Biochemist: The target is 5-formyltetrahydrofolate cyclo-ligase from Bacillaceae: MDKKTLRRKMSDQLQSMDRIAYEHRSYLIASCLTATSEWKNATTIGITMSHFPEVDTWQLIRAGWAMGKRMVIPKCMAVTKEMKFKEITSFDQLEIVYMNLFEPIREQKDIHSKEIDLLIVPGLAFNHRGYRVGFGGGYYDRYLERFQGETISLAFSEQVMEGLPYENHDLPVEKIITDQEIIIC

The starting design is a 69-residue minibinder: ELEELRRRFVERAEEVVAESDVEDPEKRVRNYRSVFEQNRRQILRDWRNGVSLEEMIDKAEFAIERFFQ

Predicted complex (target, then binder):
């Protein structure tokens, strides 16, 4: 199955998820993540603002603030094809970008990749080796080339599969947390 | 106002795509046009509030990454 077909099938499957189940399964994943040593030891955590049906990260950001973590959120730069991570200390420091997505406002402080202890890496599908199929822009693949901290992906259990199409240049994450298991990659 | 903004937005998108190594530049430009057309009200509001064309393109890039694979 090629990446385009996989993305369409997985997206359709996830979009059909019951919204009550979505909330509960996301809560289970968040509870598991916050119990890990990677989370507990991290001072600065990079994480995306989730959009349904992605695993809900809004609750994790609140939990991070309550635990004294510096939470940093990506903003994409179209010309350079880079992500800049910016600290937010409340959700009112976000702006709605197109298609109802959220990014930090420009005024927020840039945080260099060397300052990020734990990066929560998004993806649409994963294998047990930590390889991912993302949404196609390659932003995280490029970012991971220079990133030196810990990497964890969050996924619903159906997003973990065998036979995942990936490229020679793809970089795996170190751990995947699902609503049913922790996968050490 | 909106037609002139569309023209400027598409022209800048074409420049950004030309500076990149995307596999299908023509499709990428079409994706930028689609973001514009699907978000006309917000783009016009951004423009009226002084959001730069560069920032509008960055916002569109994020949407393309998530919705226009």
């Amino acid at each position: 199955m090629d990446k385009k077909t996989l993305r369409r099938k997985m997206s359709d499957q996830l979009q059909s998820m019951d919204r009550i189940a979505y909330e509960h399964r996301s809560y289970l994943i968040a509870s598991c993540l916050t119990a890990t040593s990677e989370w507990k030891n991290a001072t600065t955590i990079g994480i995306t603002m989730s959009h349904f049906p992605e695993v809900d990260t809004w609750q994790l950001i609140r939990a991070g603030w309550a635990m004294g973590k510096r939470m940093v959120i990506p903003k994409c730069m179209a010309v350079t094809k880079e992500m800049k991570f910016k600290e937010i200390t409340s959700f009112d420091q976000l702006e709605i970008v197109y298609m109802n997505l959220f990014e930090p406002i420009r005024e927020q402080k840039d945080i260099h990749s060397k300052e990020i202890d734990l990066l929560i890496v998004p993806g649409l599908a994963f294998n047990h080796r930590g390889y991912r199929v993302g949404f196609g822009g390659g932003y995280y693949d490029r970012y991971l080339e220079r990133f030196q901290g810990e990497t964890i992906s969050l996924a619903f259990s159906e997003q973990v599969m065998e036979g995942l199409p990936y490229e020679n240049h793809d970089l795996p994450v170190e751990k995947i947390i699902t609503d049913q298991e922790i996968i050490i990659c | 106002e909106l037609e002139e903004l569309r023209r400027r937005f598409v022209e800048r998108a074409e420049e950004v795509v030309a500076e990149s190594d995307v596999e299908d530049p023509e499709k990428r430009v079409r994706n930028y046009r689609s973001v514009f057309e699907q978000n006309r009200r917000q783009i016009l509001r951004d423009w009226r509030n002084g959001v730069s064309l560069e920032e509008m393109i960055d916002k569109a890039e994020f949407a393309i990454e998530r919705f226009f694979q």

Where does it sit?

Structural biologist: Its second and third helices meet the target's stretch from E95 to E103. The third also reaches target residues C76 to K81 and F135 to Y139. Every structure and binding effect here is computed, and none is measured.

Biochemist: Does binding rise with K to L at position 59?

Structural biologist: No, it is predicted to fall. In the parent, our best design so far, this third-helix lysine lies against target V97 and Y98 and forms a salt bridge with E95. Leucine cannot pair with that acid, which may matter, but the mutant's placement is too uncertain to say.

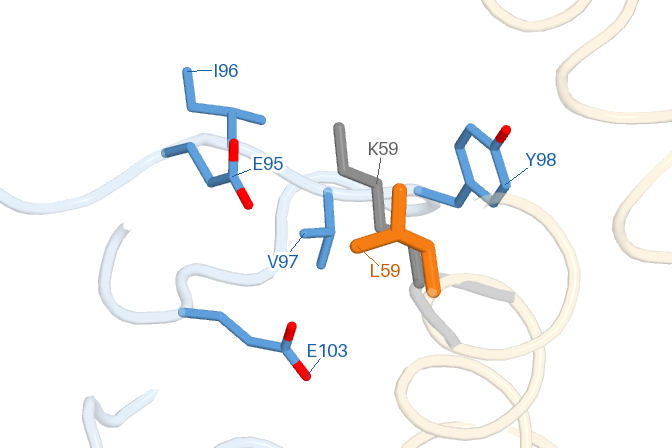
K to L at position 59 near target E95, V97 and Y98, with the old side chain gray, the new one orange and target residues blue. The close-ups each come from a single predicted structure, whose polar contacts are dashed; only those that persist from model to model count as bonds in the text.

Biochemist: Is E to D at position 61 harmful or helpful?

Structural biologist: Roughly neutral, as modelled. Both acids touch target A78, form a salt bridge with K81 and hydrogen-bond to Y139, so the shorter side chain apparently reaches far enough. The parent stays.

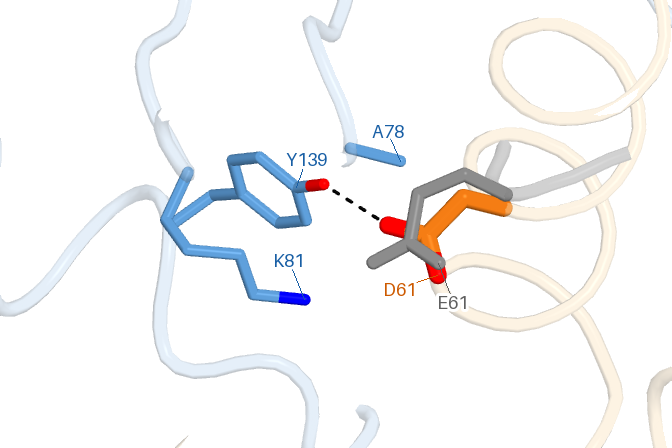
E to D at position 61, with target A78, K81 and Y139.

Biochemist: Does binding go down with M to I at position 56?

Structural biologist: No, predicted binding stays about level, and we keep methionine. Either side chain rests against target Y98, giving its ring a nonpolar neighbor.

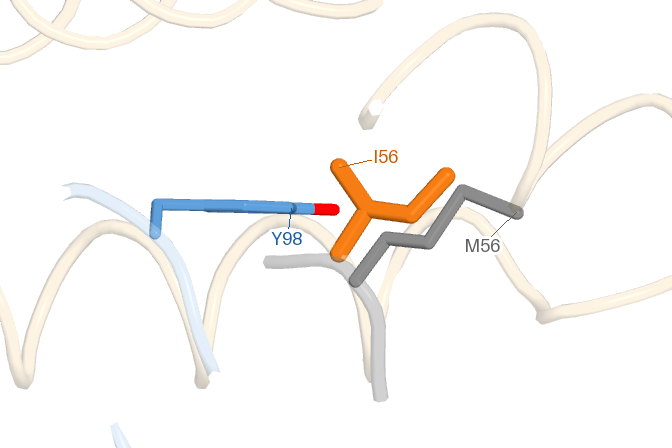
M to I at position 56, beside target Y98.

Biochemist: Does E to A at position 19 undermine what the parent does well?

Structural biologist: No, it is predicted to build on it, and this mutant becomes the parent. The first-helix glutamate only grazes target V79, alanine has no lasting contact, and binder A63 loses touch with target Y98. None of that explains the gain, though alanine generally favors helices.

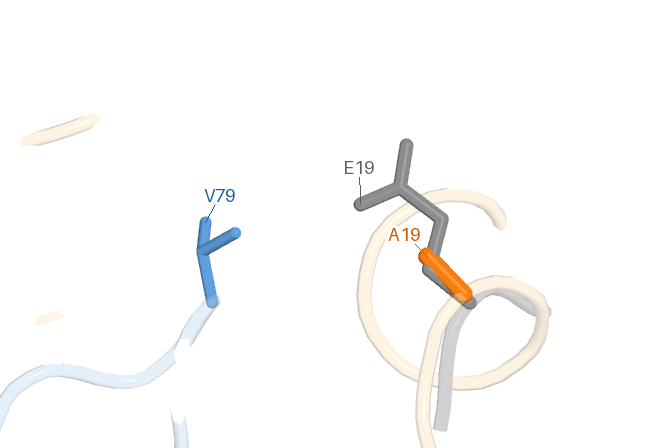
E to A at position 19, near target V79.

Biochemist: Does binding rise with F to G at position 68?

Structural biologist: No, it falls sharply in the prediction. The phenylalanine, at the end of the third helix, lies against target M99, while the mutant cannot be placed reliably. Glycine removes the ring and frees the backbone, so it may loosen the helix end.

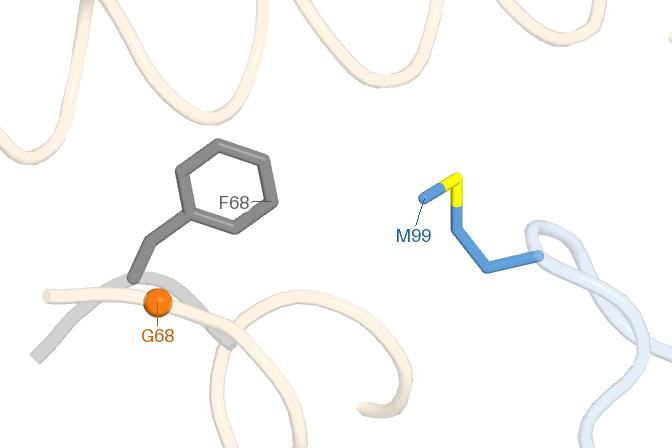
F to G at position 68, beside target M99.

Biochemist: Is E to M at position 55 harmful or helpful?

Structural biologist: Harmful, by the computation. Glutamate here sits near the like charge of target E95 but forms a salt bridge with R106. Methionine still touches R106 without pairing with its charge. Binder F62 also leaves target V97, although binder A63 regains Y98. The bridge seems worth more than relief from the repulsion.

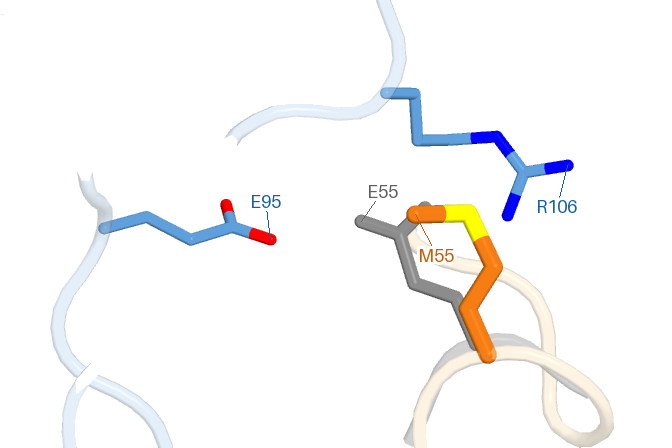
E to M at position 55, with target E95 and R106.

Biochemist: Does binding go down with E to K at position 55?

Structural biologist: Yes, it is predicted to go down. Lysine trades target R106 for a salt bridge with E95, and binder Q42 loses its hydrogen bond to the target's I96 backbone. Both replacements give up the pairing with R106, which suggests it is the more useful partner.

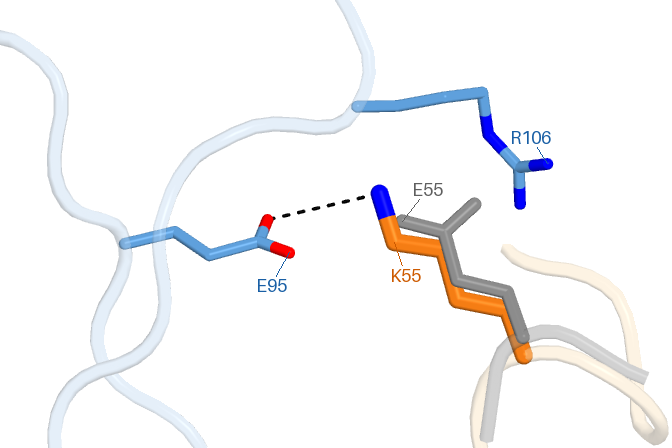
E to K at position 55, with target E95 and R106.

Biochemist: Does D to F at position 58 undermine the parent?

Structural biologist: Yes, it weakens predicted binding. Aspartate hydrogen-bonds to the backbone of target A78. Phenylalanine instead lies against M77, A78 and K81, and binder V16 comes away from target A78 and V79. New contacts elsewhere, including binder F62 with target Y139, apparently do not make up for those losses.

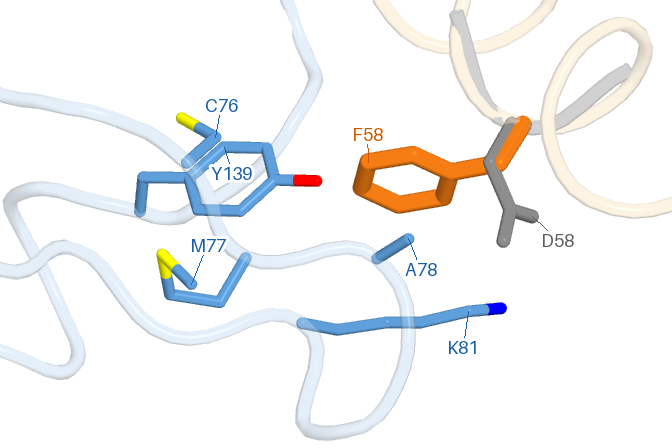
D to F at position 58, with the old binder laid onto the new pose near target M77, A78 and K81.

Biochemist: Does binding rise with E to K at position 65?

Structural biologist: No, it is expected to fall. Glutamate nestles against target G137 and Y139 and hydrogen-bonds to the G137 backbone. Lysine cannot accept hydrogen bonds as a carboxylate does, a possible cause, but the mutant has no dependable model to confirm it.

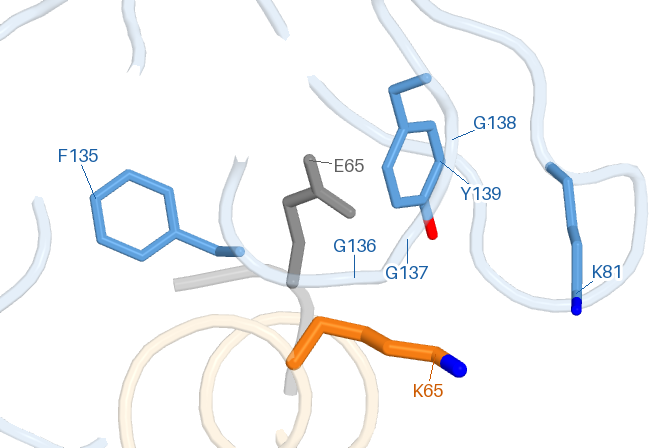
E to K at position 65, with target F135 to Y139 and K81.

Biochemist: Is Q to E at position 69 harmful or helpful?

Structural biologist: Very helpful in the prediction, and it is carried forward. This terminal glutamine lies against target F135 and G136, whereas the glutamate hydrogen-bonds through its own backbone to target R7. Backbone-to-backbone hydrogen bonds also appear from binder K59 to target Y98 and from binder E65 to target G136, as E65 leaves G137. A negative charge may suit the neighborhood of R7, but no salt bridge appears, so the gain could come from the wider adjustment.

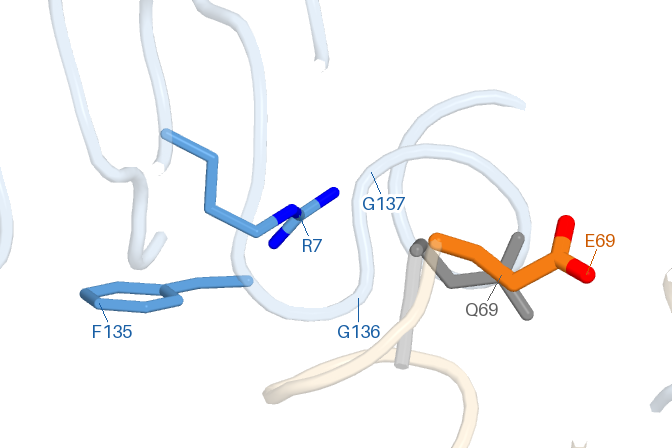
Q to E at position 69, with target R7, F135, G136 and G137.

Biochemist: In this new parent, does binding go down with F to G at position 68?

Structural biologist: Yes, predicted binding drops steeply. Here phenylalanine only brushes target M99, and glycine just skims F135. The new backbone bonds of binder K59 and E65 disappear, E65 returns to target G137, and binder E61 loses target C76. With so little direct contact at stake, I infer that phenylalanine mainly supports the binder's shape.

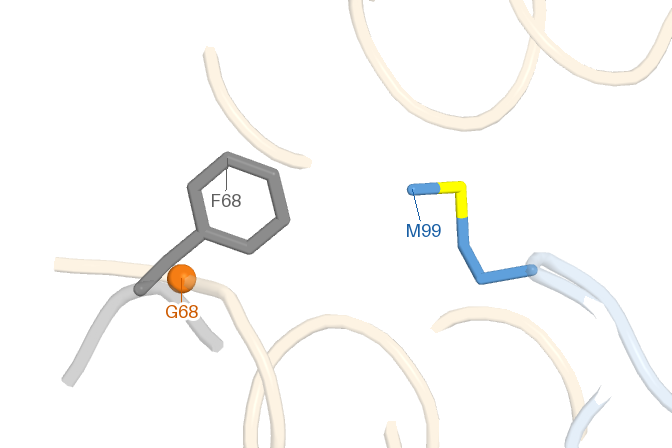
F to G at position 68 in the newer parent, beside target M99.

Biochemist: Does S to Q at position 20 undermine the parent?

Structural biologist: No, it improves computed binding and gives us a new parent. Serine, in the first helix, hardly reaches target K81. The longer glutamine rests against it and hydrogen-bonds to the target's A78 backbone. That reach, with binder E69 settling on target G136, seems to outweigh losing binder E61's salt bridge to K81 and binder E65's backbone bond to G136.

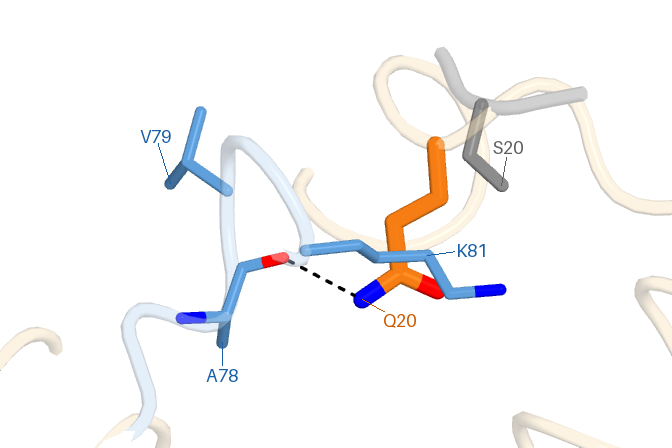
S to Q at position 20, with target A78, V79 and K81.

Biochemist: Does binding rise with F to T at position 67?

Structural biologist: No, the prediction is a large fall. The ring spans target H51, M99 and L101, while threonine reaches only M99. Binder R66 also loses target F135, and binder K59 exchanges its backbone bond to target Y98 for a salt bridge with E95. A small polar side chain probably leaves this largely nonpolar patch poorly covered.

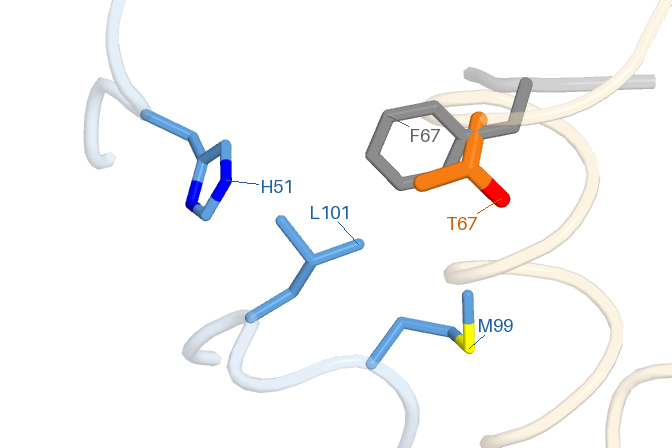
F to T at position 67, with target H51, M99 and L101.

Biochemist: Is M to L at position 56 harmful or helpful?

Structural biologist: Harmful, as modelled. Methionine sits firmly against target Y98, but leucine scarcely meets it. Isoleucine kept that contact and was tolerated in an earlier parent, so shape appears to matter as well as hydrophobicity.

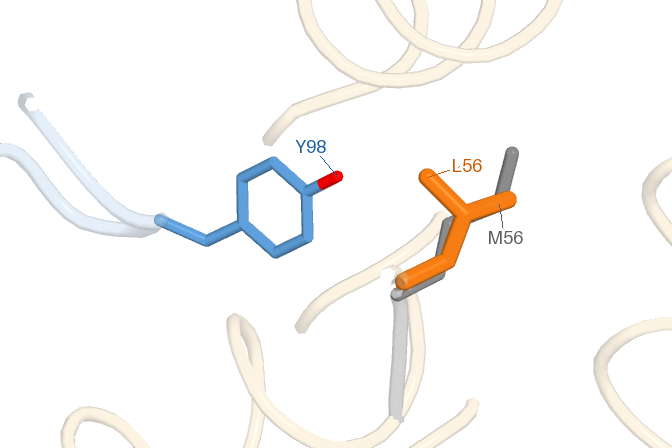
M to L at position 56, beside target Y98.

Biochemist: Does binding go down with K to E at position 59?

Structural biologist: Yes, it is predicted to go down a long way. This parent's lysine lies along target V97 and Y98, with a backbone bond to Y98 but no salt bridge to E95. The mutant yields no trustworthy arrangement. Still, leucine removes the positive charge and glutamate reverses it, so both results would fit a preference for a cation near target E95 and E103.

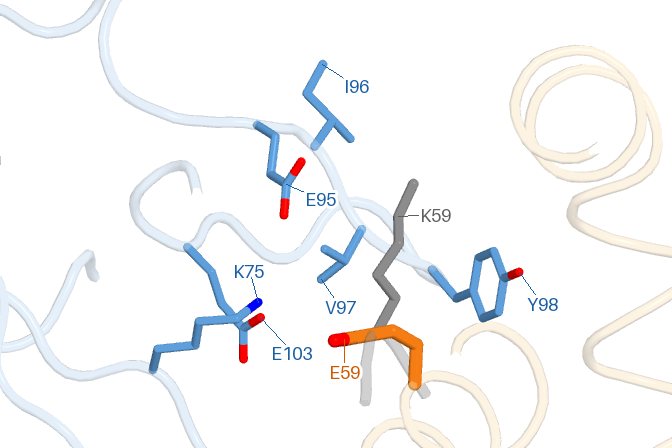
K to E at position 59, with target E95, V97, Y98 and E103.

Biochemist: Which design is best overall?

Structural biologist: The one combining E to A at position 19, S to Q at position 20 and Q to E at position 69. Its predicted binding is far better than the starting design's, and its interface is modelled with confidence: ELEELRRRFVERAEEVVAAQDVEDPEKRVRNYRSVFEQNRRQILRDWRNGVSLEEMIDKAEFAIERFFE

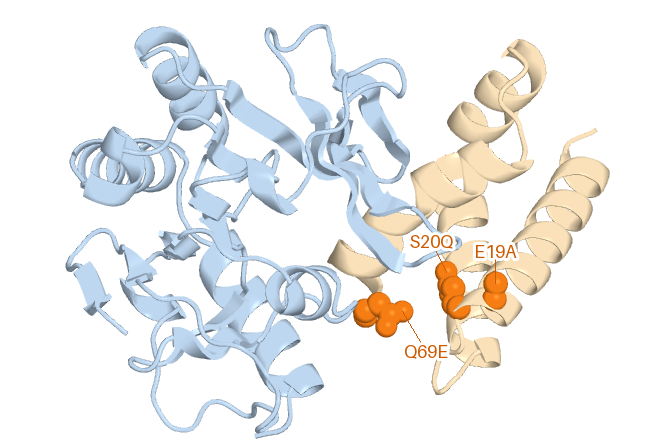
The final complex, with the target pale blue, the binder pale orange and side chains that differ from the start as orange spheres.

Biochemist: What does this target want from a binder?

Structural biologist: The predictions favor close packing around target Y98 and M99. Binder position 56 takes methionine or isoleucine, 59 prefers lysine, and 67 favors a large ring reaching target H51 and L101. Binder F62 and the second helix, including N39, Q42 and D46, also line this stretch, though they remain untested.

Around that core, they favor acids at binder positions 55, facing target R106; 58, at the A78 backbone; 61, by Y139, where either length serves; 65, against the glycine-rich loop; and 69, which ends up beside G136 and G137. In the binder's first helix, they prefer alanine at 19 and a glutamine at 20 that reaches target A78.

They argue against glycine in place of binder F68, threonine at 67, leucine at 56 or 59, phenylalanine at 58, methionine at 55, and charge reversal at 55, 59 or 65.